Side-chain substitutions in a minibinder against an OB-fold domain

An arginine on a β-strand marked our site, a positive charge near a run of acidic residues. The target was an OB-fold nucleic acid binding domain-containing protein from Synergistales, and the binder was a 94-residue minibinder. Every structure and binding effect described here was computed, and none was measured.

The target sequence: MNVLENAVAVAGRLHLVHGETIGENRMGRYFRFSVRQDTPWKDGSTRHDFLLARAYRPEVQNLLRELKEGTSIRVSGEIRSSVGSGEMYILADEVDILV

The starting binder: GLTLAQVEQQYQARVERHNARLESDLREINSFNERYLESAERAGGRSKDGKTLEEIRQEWTVQRQQAIARARRRLRFAEELRAILAAKAIAAAQ

This is the structural model for those sequences.
């Protein structure tokens, strides 16, 4: 009997989407956010990645509500897909501030 | 930024929190499955959703194993964060 491996940890800047930070589904109310990663490329351009995330745990939601756009954070947990749409997101187990 | 002492304090608090979360998760898993198995036994060896006693016990084992695996993952991530924050504290002291 095997336990399925699912582990994600990413660091970047907190990105908040106006008007869409709180959602609700059958699993409960969640805080919707993303982790912005800016990666310089050798051609002088910058790649921007917005890694979608959700936090259902109340203590994580409370932390996120106090944070400002651009705060340096580390998000850890697992990757999940949204029921219905199949959209992938990080299910945040912990969010930590990287000062 | 954090000092090395503060990094260590945060790490220990995370470990304590993660251990407590595992204990709570296991209590909930055990409580639910004890009642589920008892109900199926009283109903003649099958649950209302058609599962045998063996299927219930097997699922119970998997649920416990999954909770333990998630706890180990949390502790691994806490150790990695400790290393990241410690490196930042050392750099800031220079």
């Amino acid at each position: 009997m095997n336990v399925l491996e699912n582990a994600v940890a990413v660091a970047g800047r907190l990105h908040l989407v106006h008007g869409e930070t709180i959602g609700e589904n059958r699993m409960g109310r969640y805080f919707r956010f993303s982790v912005r990663q800016d990666t310089p490329w050798k051609d002088g351009s910058t790649r921007h990645d917005f890694l979608l995330a959700r936090a259902y745990r109340p203590e994580v939601q409370n932390l996120l509500r106090e944070l400002k756009e651009g705060t340096s954070i580390r998000v850890s947990g697992e990757i999940r897909s949204s029921v219905g749409s199949g959209e992938m997101y990080i299910l945040a187990d912990e969010v930590d501030i990287l000062v | 930024g954090l000092t090395l002492a503060q990094v260590e304090q945060q790490y220990q608090a995370r470990v304590e929190r993660h251990n407590a979360r595992l204990e709570s998760d296991l209590r909930e898993i055990n409580s639910f499955n004890e009642r589920y198995l008892e109900s199926a036994e009283r109903a003649g060896g099958r649950s209302k959703d058609g599962k045998t006693l063996e299927e219930i016990r097997q699922e119970w084992t998997v649920q416990r194993q999954q909770a333990i695996a998630r706890a180990r993952r949390r502790l691994r991530f806490a150790e990695e964060l400790r290393a990241i924050l410690a490196a930042k504290a050392i750099a800031a002291a220079q």

That arginine was target R74. The binder's first helix faced target R57, D93, E94 and D96, while its second ran from the target's N-terminal loop across to R74. Each candidate was built on the best design so far, the current lead, and compared with it.

Candidate 1. We began in the first helix with R14->K, where the arginine formed a salt bridge with target D96. The substitution appeared highly beneficial to predicted binding, and this became the current lead. The lysine bridged target E94 as well as D96, although binder R70 lost its bridge to target E78. Its compact charged tip probably fitted better between the neighbouring carboxylates.

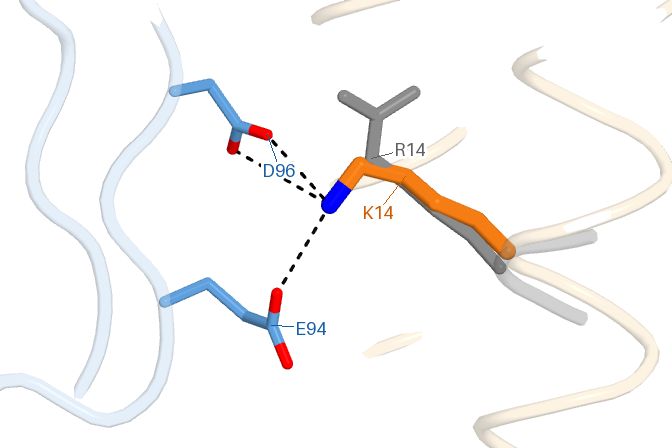
R14->K beside target E94 and D96, with the old side chain gray, the new one orange and target residues blue. The close-ups each come from a single predicted structure, whose polar contacts are dashed; the discussion ignores those that don't recur across predictions.

Candidate 2. Next came R21->E with L81->K. Binder R21 lay against the like-charged target R57 and bridged D93 and E94, while binder L81 rested on target R74 and D96. Once both were replaced, the predicted grip was far looser, and the pair was dropped. The binder could not be placed reliably, leaving no contacts to read. Glutamate near acids and lysine near arginine could each have been repulsive.

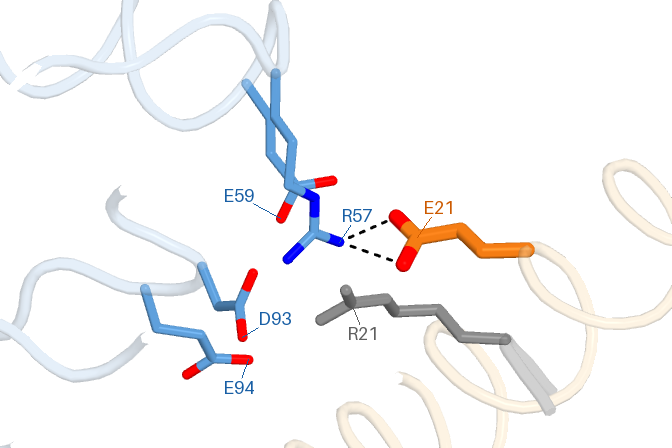
R21->E with target R57, E59, D93 and E94.

Candidate 3. In the second helix, E59->R was paired with V62->E. Binder E59 had no stable partner, and V62 leaned on target M1. The modelled interaction kept about the same strength, so the current lead stayed. Neither new side chain held on to the target, which suggested that the valine's contact was dispensable here.

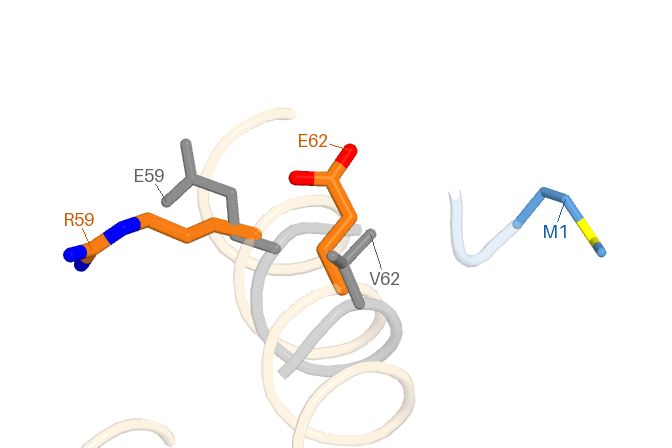
V62->E and E59->R with target M1.

Candidate 4. Here A71->F accompanied R73->K. Binder A71 made no lasting contact, whereas R73 bridged target E78, hydrogen-bonded to the N6 backbone and lay against A7 and G77. With these engineered in, the target was predicted to find a tighter partner, and both were carried forward. The phenylalanine found no steady partner either. The lysine kept the arginine's contacts except target G77, which binder F77 picked up. That small rearrangement did not clearly explain the gain, and neither substitution could be credited alone.

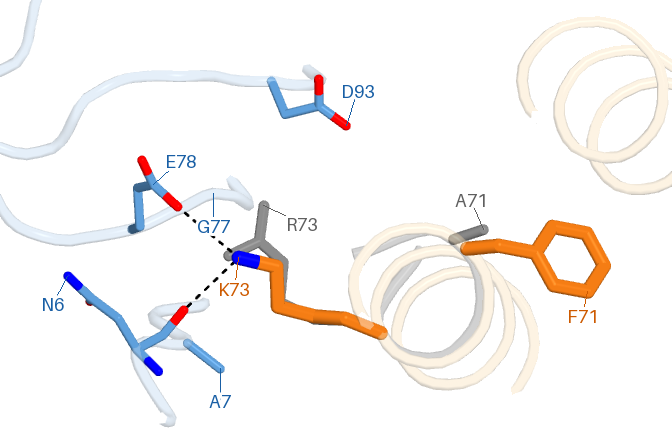
R73->K and A71->F with target N6, A7, G77, E78 and D93.

Candidate 5. Q65->V and I84->R replaced binder residues that only grazed target V3 and R74, respectively. Predicted binding moved sharply downward, and the pair was discarded. The valine still grazed V3, and the arginine brushed target A11 and L98. Binder T61 reached target M1, while binder F77 left target G77. An added positive charge near target R74 might have been costly, but these light contacts explained little.

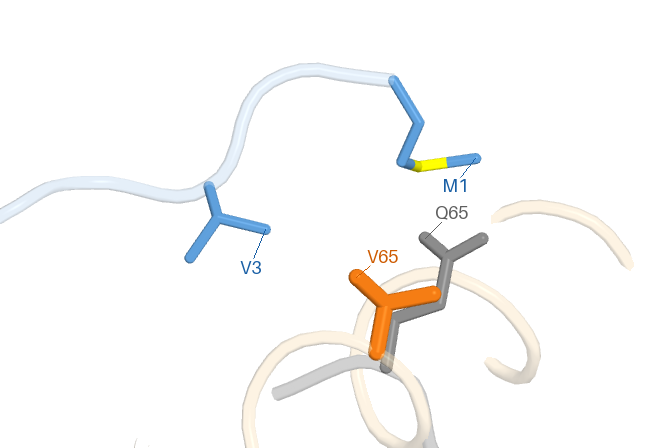
Q65->V with target M1 and V3.

Candidate 6. Q65->W changed the same glutamine at the edge of target V3, together with R74->H, which replaced a binder arginine that lay against target D93 and bridged it. For this binder, the pair hindered predicted binding and was not kept. The tryptophan reached target M1, and the histidine touched D93 without a salt bridge. Binder R21 also lost its bridge to D93, though binder K73 gained one. Weaker charge pairing there was a possible cause, but the tryptophan's share was unknown.

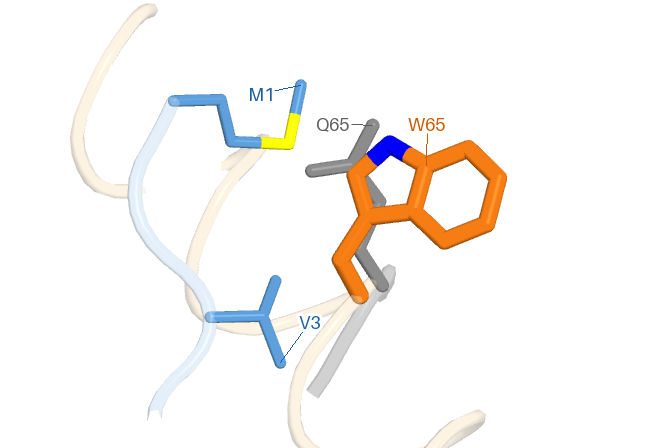
Q65->W with target M1 and V3.

Candidate 7. L81->Q, on its own, replaced the leucine resting on target R74 and D96. It appeared severely detrimental to predicted binding, and the leucine stayed. Glutamine kept D96 but lost R74, and binder K14 lost its bridge to target E94. New polar contacts from binder H18 and K73 did not compensate. Despite the charged neighbours, this spot probably needed a nonpolar group against the hydrocarbon stem of the target's arginine.

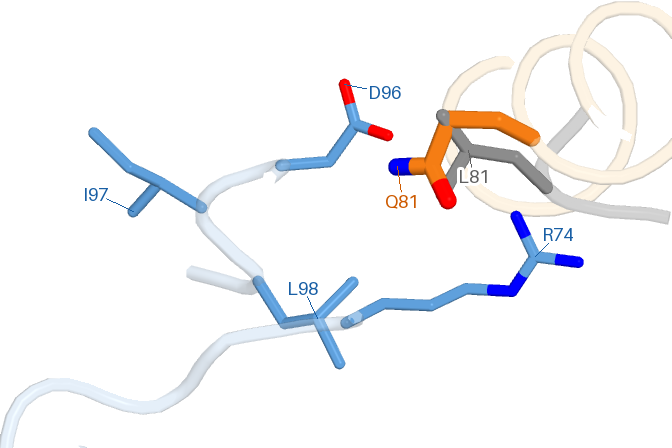
L81->Q with target R74, D96, I97 and L98.

Candidate 8. R21->H, F77->M and E80->K came together. Binder R21 contacted target R57, D93 and E94. Binder F77 covered target A7, V8, A9, S76 and G77 and made a backbone hydrogen bond with target R74, which binder E80 bridged. Once all were changed, the modelled grip was much looser, and none was retained. Histidine only skimmed R57, methionine kept most of the patch but lost G77 and the hydrogen bond, and lysine scarcely reached R74. Any of these losses could have contributed, including the charge reversal facing the arginine.

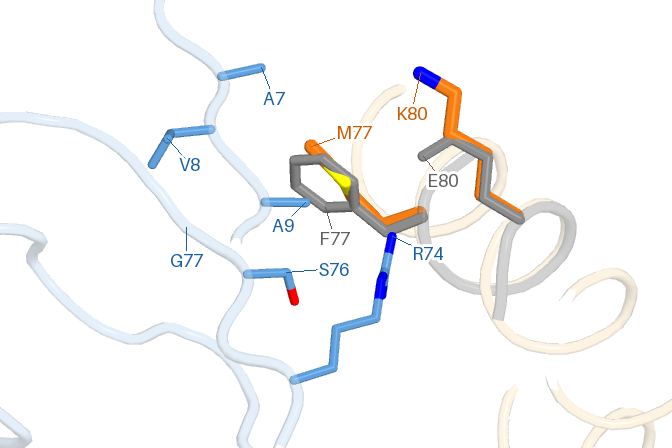
F77->M and E80->K with target A7, V8, A9, R74, S76 and G77.

Candidate 9. F77->P changed only the phenylalanine covering that patch of small target residues. The predicted interaction lost a great deal of strength, and the current lead stood. No trustworthy bound arrangement emerged. Proline removes the broad ring and cannot donate a helical backbone hydrogen bond, so both packing and the helix probably suffered.

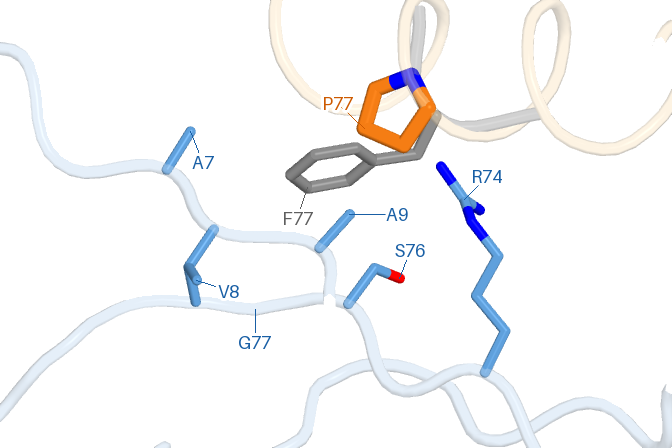
F77->P with target A7, V8, A9, R74, S76 and G77.

Candidate 10. K73->H replaced the lysine that bridged target E78, touched A7 and hydrogen-bonded to the N6 backbone. The target was expected to find this an essentially unchanged partner, so it was not adopted. Histidine settled against target E5 and A7, while binder R70 took over the bridge to E78. That handover may have offset the lost charge.

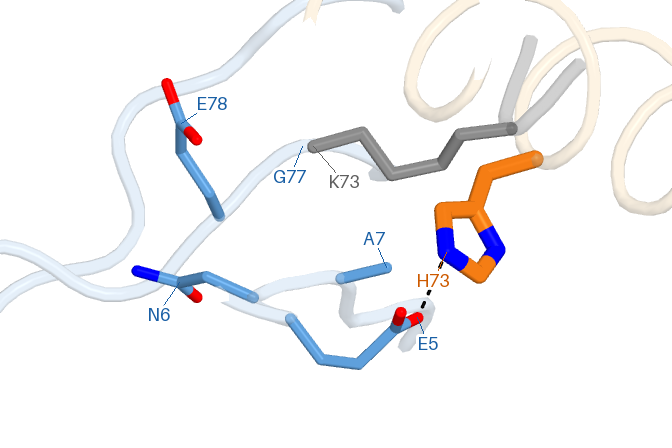
K73->H with target E5, N6, A7, G77 and E78.

Candidate 11. Q65->E put a charge on the residue that brushed target V3. Predicted binding moved in neither direction, and the glutamine remained. Glutamate lay against target M1 but found no charged partner, consistent with a peripheral position.

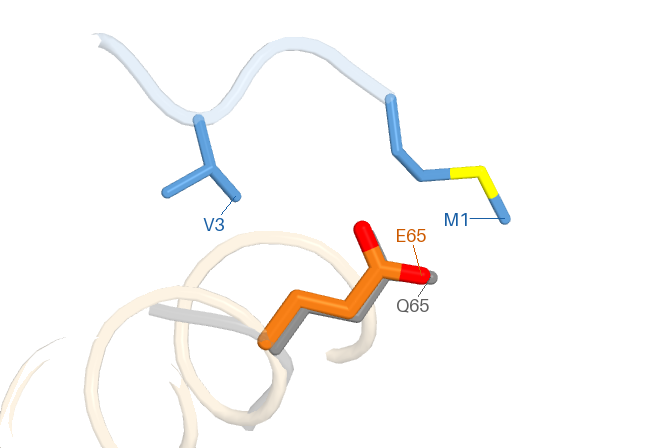
Q65->E with target M1 and V3.

Candidate 12. L81->F returned to the leucine over target R74 and D96. For this binder, it hindered computed binding and was set aside. The ring kept both neighbours and added target L98, so the contacts alone did not account for the decline. Shape probably mattered as well as hydrophobicity, with a flat ring fitting less comfortably than leucine.

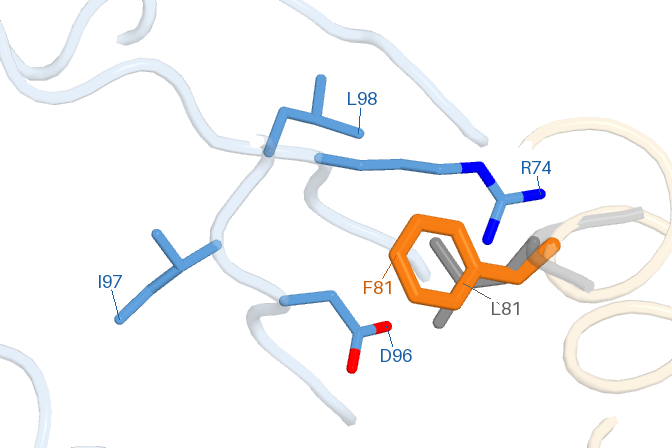
L81->F with target R74, D96, I97 and L98.

Candidate 13. L81->W was combined with I84->M, changing that same leucine and the isoleucine that skimmed target R74. The pair appeared strongly detrimental to predicted binding and went no further. The complex had no dependable geometry. Crowding by tryptophan would fit the phenylalanine result, though the methionine could not be excluded.

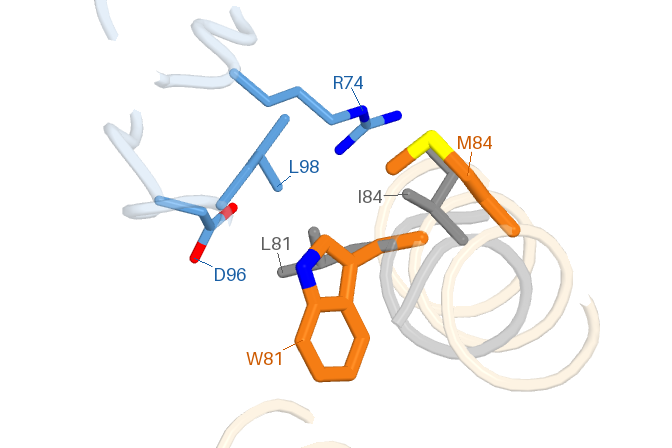
L81->W and I84->M with target R74, D96 and L98.

Candidate 14. This one combined R21->W, A69->L and K73->H. Binder R21 sat close to target R57 while bridging D93 and E94, A69 hardly reached target V3, and K73 contacted target N6, A7 and E78. Once these were made, the predicted grip tightened, and all entered the current lead. Tryptophan lay against R57 and D93, leucine covered V3 and E5, and histidine touched A7 and hydrogen-bonded to E5. Binder H18, E59 and Q65 also gained contacts with target E94, M1 and V3, respectively. Since the histidine alone had been neutral, relief of repulsion at R57 and fuller packing on the loop were plausible reasons, though neither was isolated.

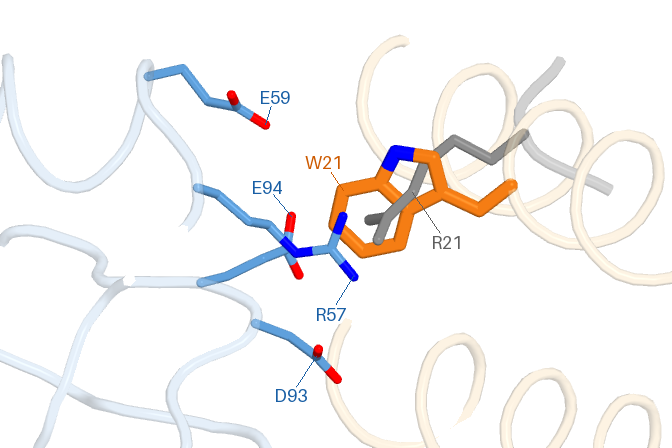
R21->W with target R57, E59, D93 and E94.

Candidate 15. K14->A and V62->A shortened the lysine bridging target E94 and D96 and the valine touching target M1. The modelled interaction lost strength, and the current lead was retained. Alanine at position 62 still reached M1, but alanine at 14 held nothing. The missing salt bridges were the likelier cause.

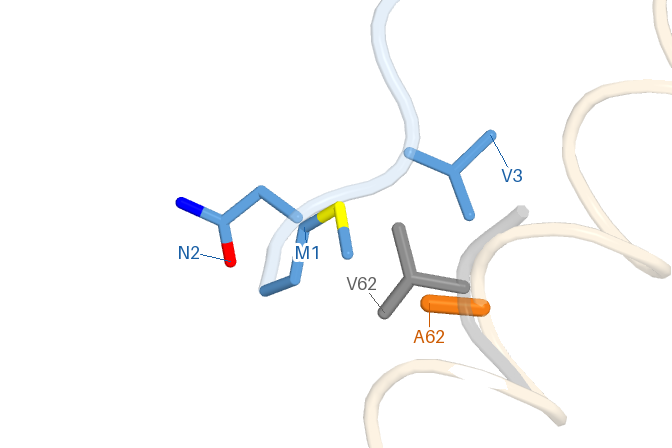
V62->A with target M1, N2 and V3.

Candidate 16. K14->D, Q65->K and L85->Q altered the same bridging lysine, the glutamine now resting on target V3, and a leucine against target L98. The target was predicted to find this a far looser partner, and it was rejected. Aspartate made no stable contact, the new lysine kept V3, and the new glutamine traded L98 for a hydrogen bond to the target I97 backbone. Binder H18 and H73 lost their hydrogen bonds to target E94 and E5. An acid facing acids probably hurt, and lost nonpolar packing may have added to it.

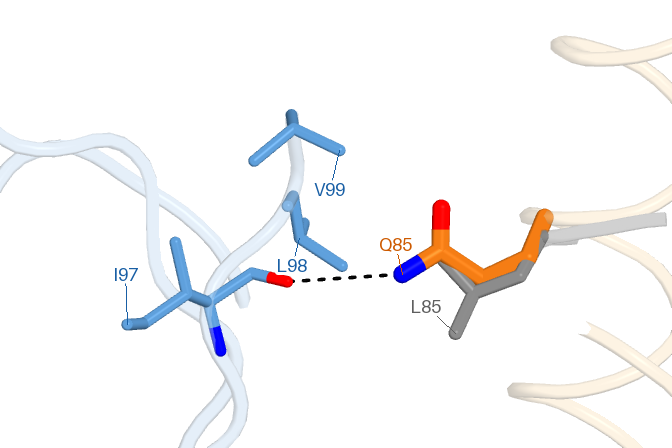
L85->Q with target I97, L98 and V99.

Candidate 17. L81->Y again replaced the leucine against target R74 and D96. Predicted binding went downward, and the leucine was kept. Tyrosine touched target D96, I97 and L98 and hydrogen-bonded to the I97 backbone, but it left R74. Binder E59, Q66 and L69 also lost contacts with the target's N-terminal loop, suggesting that the larger ring shifted the helix.

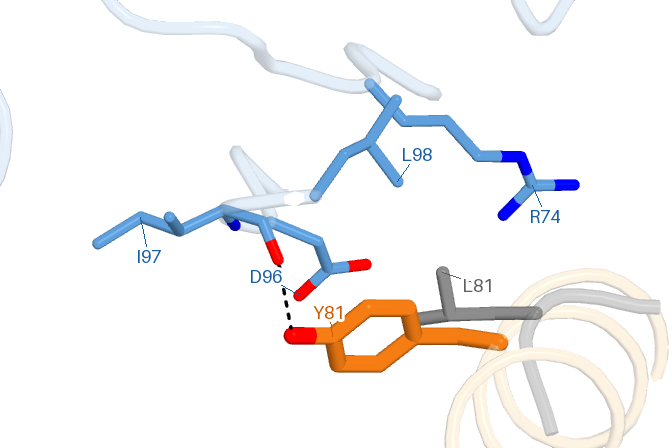
L81->Y with target R74, D96, I97 and L98.

The best design overall was candidate 14. It differed from the start by R14->K, R21->W, A69->L, A71->F and R73->H, had a confidently modelled interface, and was predicted to bind far better.

Its sequence: GLTLAQVEQQYQAKVERHNAWLESDLREINSFNERYLESAERAGGRSKDGKTLEEIRQEWTVQRQQAILRFRHRLRFAEELRAILAAKAIAAAQ

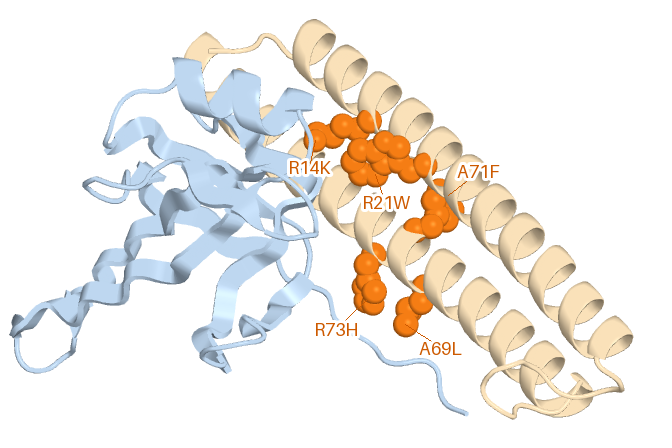
The final complex, with the target pale blue, the binder pale orange and side chains that differ from the start as orange spheres.

So what did this target want? Along its acidic strand, the predictions favored lysine at binder position 14 facing target E94 and D96, supported by binder R17 and H18 at E94 and binder R74 at D93. Around target R74, they favored leucine at binder position 81, with binder E80 supplying the opposite charge and binder F77 covering the adjacent small residues. Tryptophan at binder position 21 and leucine at 69 suited target R57 and the N-terminal loop, though only as part of a combination. Binder position 73 accepted lysine or histidine, and 59, 62 and 65 tolerated some change.

The predictions argued against proline at binder position 77 and against polar or aromatic replacements at 81, even ones that added contacts. On the less direct evidence of combined substitutions, they also disfavored removing or reversing the charge at 14 and placing positive side chains beside target R74.